The surface this binder covers on HCUR_01191, a UPF0301 protein from Holospora, is made mostly of loops, with a few strand residues and a touch of helix. It mixes greasy phenylalanine and leucine side chains with polar groups and exposed backbone.

The target's sequence: MPNLSGYVLVSFPNIRKQEFQKSVVFIFHHGDEGAMGFFINLPLQRQDWPEALENVILTSSGTMLWGGPSDMGRGFLLHSQDYFTEETLRIGENYGVSPAKETKNFTDLTLPQIFPQYTLTLIGYATWRSGQIEEELMNHDWIAMPATLKLIFEVAPIDKWDVALSMLNLPQDTVLTYYPGSVG

The starting design, a 66-residue minibinder with an N-terminal loop and three helices: PPLPYPYVLTPAQREEAEERLAYFERLYAEGSDEPEKVREQIAFLRAFLADPQAGQEAYVAWARRR

This is the structural model for those sequences.
Amino acid sequence: MPNLSGYVLVSFPNIRKQEFQKSVVFIFHHGDEGAMGFFINLPLQRQDWPEALENVILTSSGTMLWGGPSDMGRGFLLHSQDYFTEETLRIGENYGVSPAKETKNFTDLTLPQIFPQYTLTLIGYATWRSGQIEEELMNHDWIAMPATLKLIFEVAPIDKWDVALSMLNLPQDTVLTYYPGSVG
Amino acid sequence: PPLPYPYVLTPAQREEAEERLAYFERLYAEGSDEPEKVREQIAFLRAFLADPQAGQEAYVAWARRR
Repeated sequence: MPNLSGYVLVSFPNIRKQEFQKSVVFIFHHGDEGAMGFFINLPLQRQDWPEALENVILTSSGTMLWGGPSDMGRGFLLHSQDYFTEETLRIGENYGVSPAKETKNFTDLTLPQIFPQYTLTLIGYATWRSGQIEEELMNHDWIAMPATLKLIFEVAPIDKWDVALSMLNLPQDTVLTYYPGSVG
Repeated sequence: PPLPYPYVLTPAQREEAEERLAYFERLYAEGSDEPEKVREQIAFLRAFLADPQAGQEAYVAWARRR
């Protein structure tokens, strides 16, 4: 099974789990112990935005996204790899995942004073137990494809599922086949 | 390798970078406990404001060597 870190999972149109219908998920960790990712197309309602993150100004989309049900008290930045902190998880050559922090605290010399070109602000994350993501791929819950900067940062959340399917050359009403070898 | 996109400051980001630069320039003049780190921040912000693309490339190269 190829490592899916740096891939997106795109839900099939007929996925039976209602909460995953028309979903796009960026995978930032995949190993024998399981996987971790963010939903990247599901805006968080403004009344649910954590007050501690009101001053995070690096969001390219101007909103906060629901990243998944795990650890809903924590915010994260998914960003272009032109921004680094000591806590940044580097994902391939193009992406980073960092804890969301107030970026206007420029008196802290340990923080970068330079901006990432692209960001998403995500609250929470999704997890897969050992073997779960592989089973879901084999059951045609998802199609995996390499992430692109355009899909993650430039396409509006409401459009991401349709755009992802068109990148895979799949019509929105076509569900049909397991898509093995969708890795690079 | 260089990132595959142009790096551009929004007007809000430019204003914030200018504010940060002014802060560090004052801090350096007043005598910081960490003058080398303050000089480094000043140098990055000046390069960044003068040529955001070149400044970003220098920063990324520096960060990737760590």

All structures here are computed, so every effect on binding is a prediction rather than a measurement. Each mutant is built on the best design so far and compared with it, and its mutations carry forward only if it comes out ahead.

What does Q13K do in the binder's first helix, where Gln13 rests against target Phe115? Predicted binding is weaker. The mutant has no reliable placement on the target, so contacts cannot tell us why.

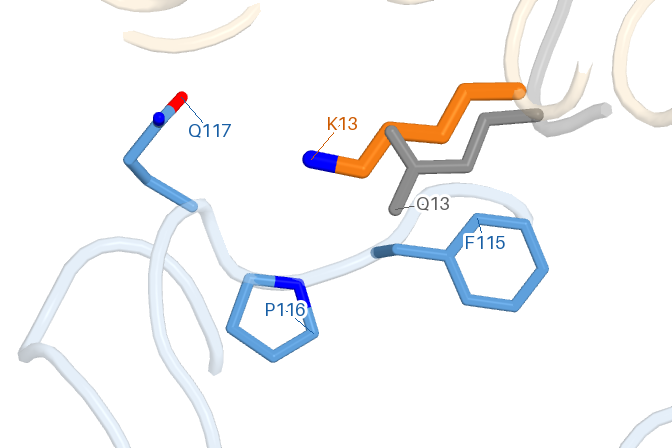
Q13K near target Phe115, Pro116 and Gln117, with the old side chain in gray, the new one in orange and target residues in blue. These views use one predicted model apiece and draw its polar contacts as dashes; only those that persist from model to model count as bonds in the text.

How about Y7E, in the N-terminal loop? Binder Tyr7 touches target Asp82, Phe115 and Gln117, and hydrogen-bonds to the Phe115 backbone. This mutant is a far poorer predicted binder, with an uncertain bound structure. Glutamate probably gives up the ring's packing while bringing a negative charge close to Asp82.

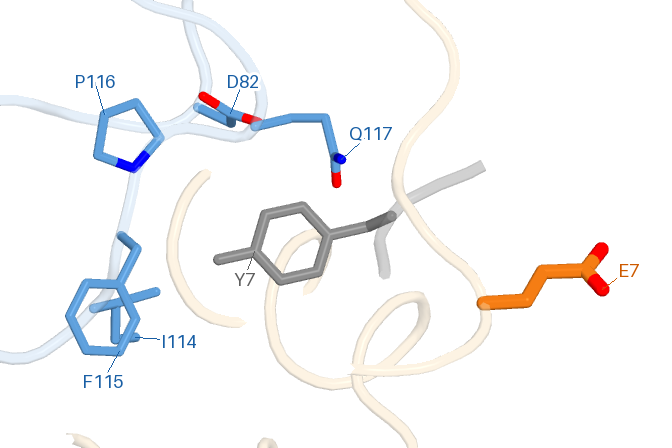
Y7E, overlaid on the earlier design's pose, near target Asp82, Phe115 and Gln117.

What happens when Y7W, E19R and F48K come together? Besides Tyr7, these replace binder Glu19, which has no lasting target contact, and Phe48, which leans on target Ile114. Predicted affinity is much lower, and no convincing complex emerges. Tryptophan may be too bulky, or lysine ill-suited to a greasy contact, but the effects cannot be separated.

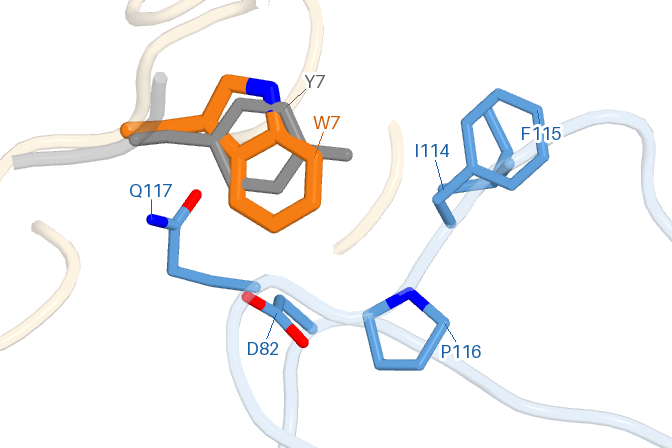
Y7W beside target Asp82, Phe115 and Gln117.

Does Q56M matter in the third helix, where binder Gln56 touches target Asp82? It is predicted to boost binding, and the mutant becomes the best design so far. Met56 keeps the Asp82 contact and also reaches target Ile114, which suggests that a flexible, nonpolar side chain suits the edge of this hydrophobic patch.

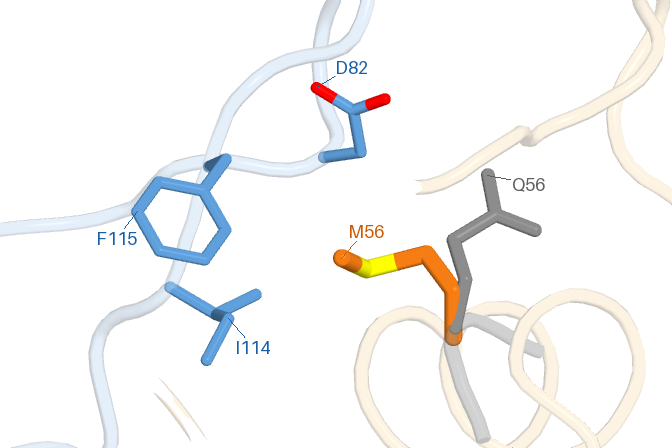
Q56M with target Asp82, Ile114 and Phe115.

One helical turn along, what comes of V60L? Binder Val60 sits against target Asp82 and Phe84. The mutation is predicted to be very damaging. Where the binder would sit is now unclear, but leucine may simply be too long for the space valine fills.

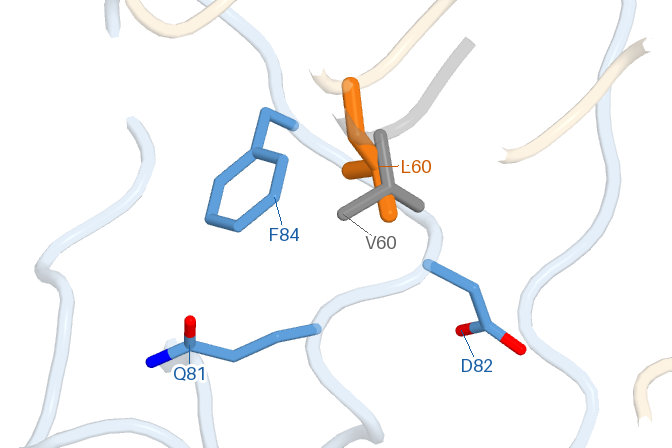
V60L next to target Gln81, Asp82 and Phe84.

How does Y5R fare? In the binder's N-terminal loop, Tyr5 nestles among target Ser80, Asp82, Gln117, Tyr118 and Leu149, hydrogen-bonding to Asp82. Predicted binding is far weaker, with no trustworthy arrangement of the partners. Arginine could in principle pair with Asp82, but it probably cannot fill this niche as a flat aromatic ring does.

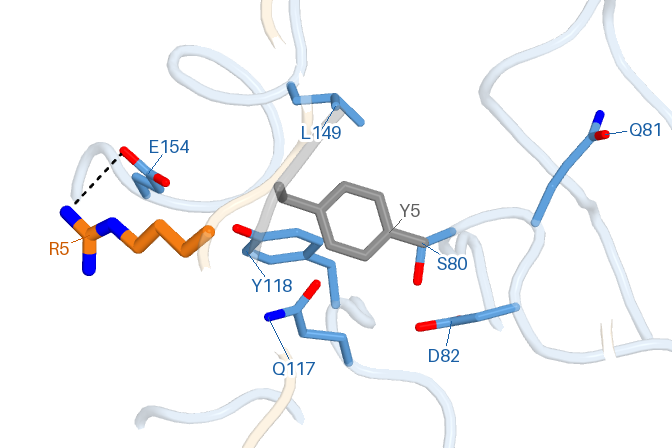
Y5R among target Ser80, Asp82, Gln117, Tyr118 and Leu149.

What is the joint effect of E15R, R20Y and A63G? Binder Glu15 has no steady partner on the target, while Arg20 touches target Phe106 and hydrogen-bonds to the Gln113 backbone. Binder Ala63 meets target Phe84, and its backbone hydrogen-bonds to Arg90. The trio is predicted to diminish binding. Arg15 stays unengaged, Tyr20 touches Phe106 and Gln113 without the hydrogen bond, and Gly63 keeps Arg90 but loses Phe84. Either loss could contribute.

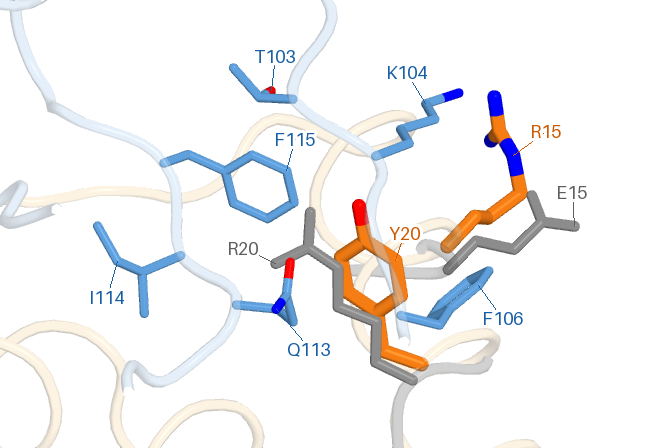
R20Y and E15R, shown with target Lys104, Phe106, Gln113 and Phe115.

And R64V, near the end of the third helix? Binder Arg64 hydrogen-bonds to target Gln81 and the Glu93 backbone. Predicted affinity is lower. Val64 finds target Phe84, but both hydrogen bonds go, as does the one from binder Ala63 to target Arg90. The new packing apparently cannot repay those polar links.

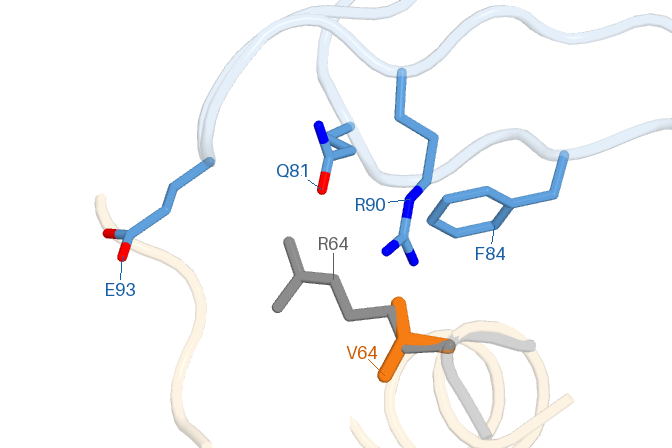
R64V with target Gln81, Phe84, Arg90 and Glu93.

What follows from Y59L? In the third helix, binder Tyr59 currently lies against target Phe84 and Pro112 and hydrogen-bonds to the Pro112 backbone. The result is a much poorer predicted binder whose position is unresolved. Leucine is hydrophobic, but it lacks the ring and hydroxyl that likely let tyrosine bridge two target loops.

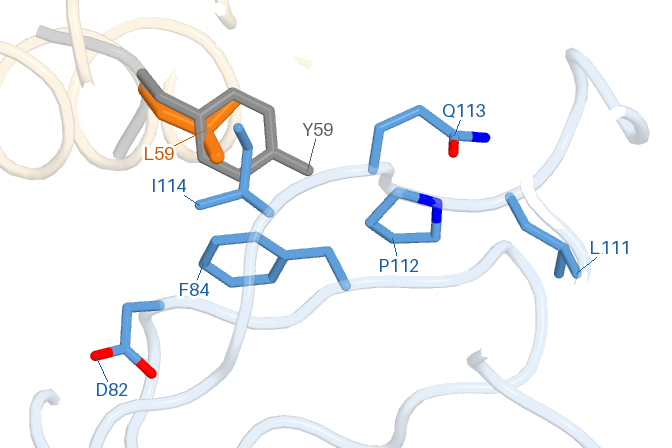
Y59L near target Phe84, Leu111 and Pro112.

Where do V8N, F48M and Y59I lead? Along with Tyr59, they replace binder Val8, whose backbone hydrogen-bonds to target Gln117, and Phe48, which contacts target Ile114. Predicted binding is much weaker, and the modeled complex is unreliable. Losing Tyr59 is a plausible cause given Y59L, though the other mutations may share the blame.

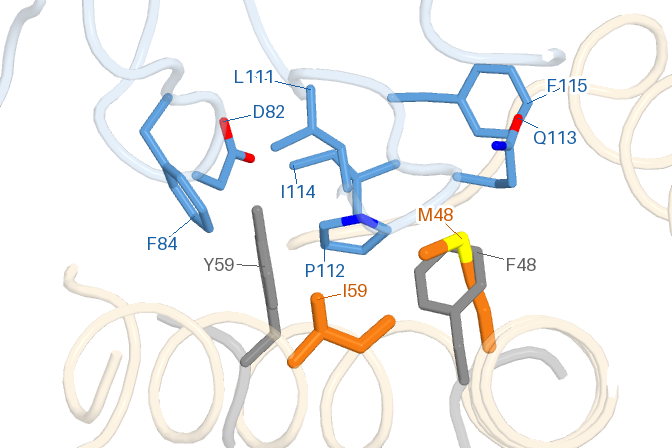
Y59I and F48M with target Phe84, Pro112 and Ile114.

What if Q13K and R20Y are combined with Q41I? Binder Gln13 touches target Phe115, Arg20 engages target Phe106 and the Gln113 backbone, and Gln41, in the second helix, meets target Pro112. Predicted affinity is higher, and all three mutations join Q56M in the best design so far.

Lys13 now touches target Ile114, Tyr20 lies against target Phe106, Leu111 and Pro112, and Ile41 meets target Leu109. Nearby contacts shift too, with binder Ala17 picking up Phe115 and binder Phe48 leaving Ile114. The greasier face seems to seat this target loop differently. Q13K fell short alone and R20Y did in other company, so context appears to matter, but no mutant isolates Q41I.

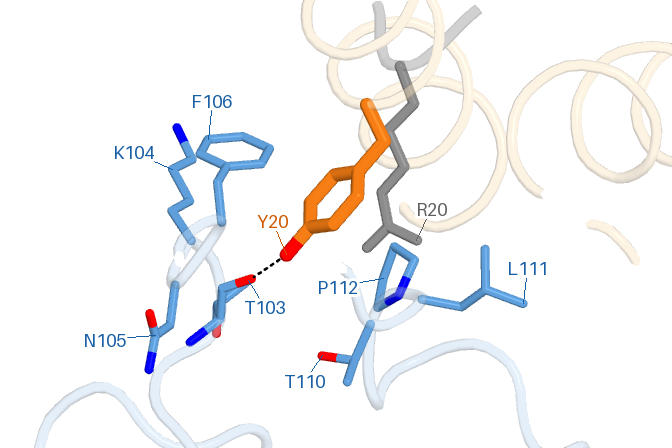
R20Y beside target Phe106, Leu111 and Pro112.

How does this design respond to Y5E, Y59L and R64I? Binder Tyr5 occupies its niche by target Asp82, and Arg64 bonds to target Gln81 and Glu93. Binder Tyr59 now touches target Phe84 and Leu111 and hydrogen-bonds to the Phe84 backbone. The set is predicted to be severely damaging, leaving no dependable structure to inspect. Each position has already been sensitive on its own, so several losses probably add up.

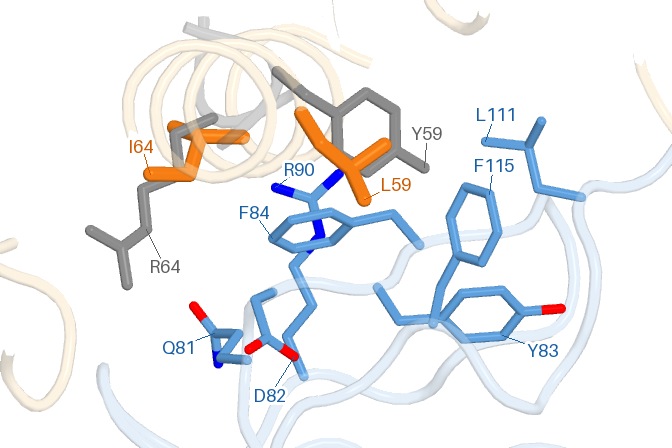
Y59L and R64I, overlaid on the earlier design's pose, near target Gln81, Phe84, Arg90 and Leu111.

What does A63G do by itself? Binder Ala63 still touches target Phe84, with its backbone bonded to Arg90. Predicted binding is weaker. Gly63 retains the hydrogen bond but loses Phe84, even as binder Tyr59 and Arg64 gain contacts nearby. Alanine's methyl group likely helps both by packing and by steadying the helix.

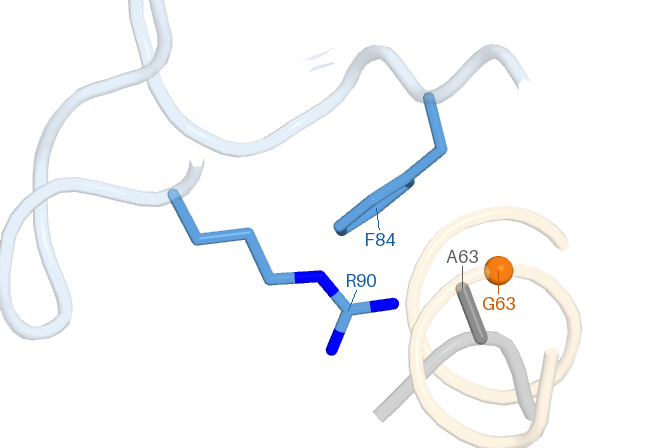
A63G with target Phe84 and Arg90.

What about a larger side chain against Phe84, with A63M? Predicted affinity is far lower. Met63 touches target Phe84, but the backbone bond to Arg90 disappears. Binder Tyr59 also stops packing against Phe84, and Arg64 loses its bond to target Glu93. Despite new contacts elsewhere, the extra bulk seems to push this helix out of place.

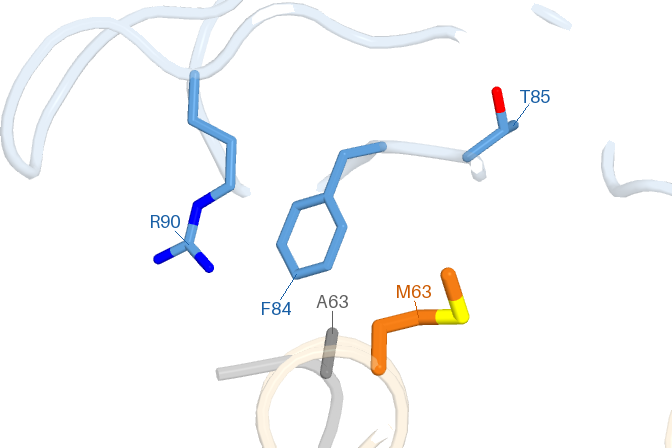
A63M near target Phe84, Thr85 and Arg90.

Does D33P make a difference? Binder Asp33 lies in the loop between the first two helices and has no consistent contact with the target. The mutation is predicted to be advantageous and is carried forward. Pro33 has no steady target contact either, so contacts do not explain the gain. Proline may stiffen the turn and help hold the helices in position.

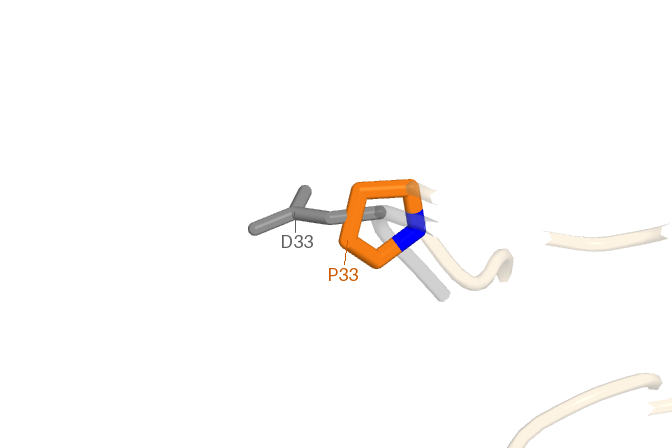
D33P in the binder, with no target residue close enough to be drawn.

What happens with A63D, which puts a charge where binder Ala63 meets target Phe84 and Arg90? This mutant is a far poorer predicted binder. Asp63 touches Phe84 and forms a salt bridge with Arg90, yet the backbone bond to Arg90 is gone, along with the link from binder Arg64 to target Glu93. The charge pair probably cannot make up for a larger, polar residue in a tight helical spot.

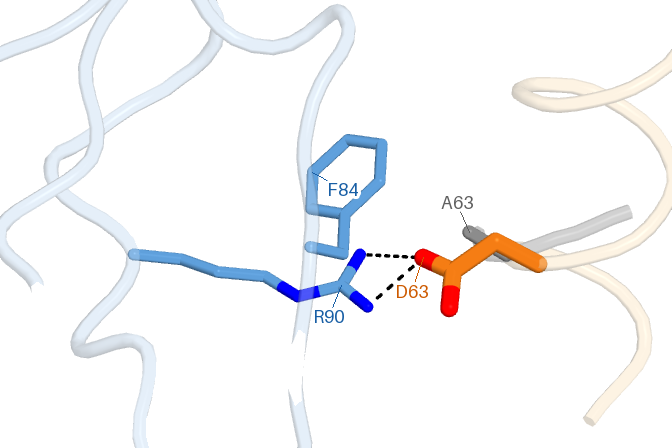
A63D beside target Phe84 and Arg90.

The best design overall carries Q13K, R20Y, D33P, Q41I and Q56M. It is a far better predicted binder than the starting design, and its interface is modeled with confidence.

Its sequence: PPLPYPYVLTPAKREEAEEYLAYFERLYAEGSPEPEKVREIIAFLRAFLADPQAGMEAYVAWARRR

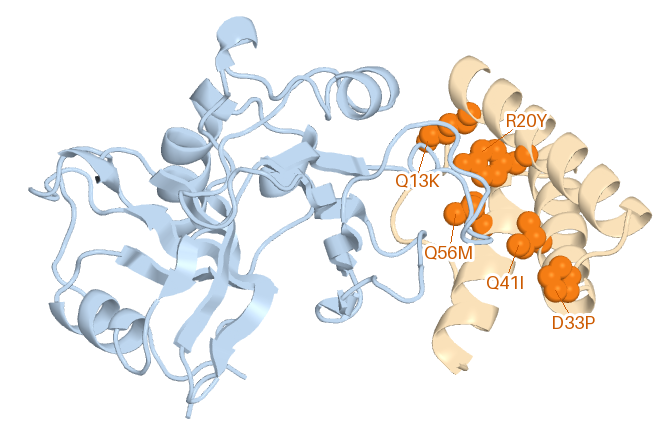
The whole final complex, with the target in pale blue, the binder in pale orange and the side chains changed by Q13K, R20Y, D33P, Q41I and Q56M as orange spheres.

The predictions favor a binder anchored by tyrosines that both pack and hydrogen-bond: Tyr5 in the niche around target Asp82, Tyr7 at target Phe115 and Gln117, and Tyr59 at target Phe84. They also favor a largely hydrophobic face for the target loop from Phe106 to Phe115, supplied by binder Tyr20, Ile41, Phe44, Leu45 and Phe48, although Tyr20 and Ile41 are supported only as a set with Lys13. On the binder's third helix, they prefer flexible, nonpolar Met56, compact Val60 and Ala63, and long, hydrogen-bonding Arg64. Away from the interface, proline suits position 33.

The changes they disfavor are swapping the anchoring tyrosines for charged or aliphatic residues, adding bulk at 60 or 63, trimming Ala63 to glycine, and trading the third helix's hydrogen bonds for a greasy contact or a salt bridge.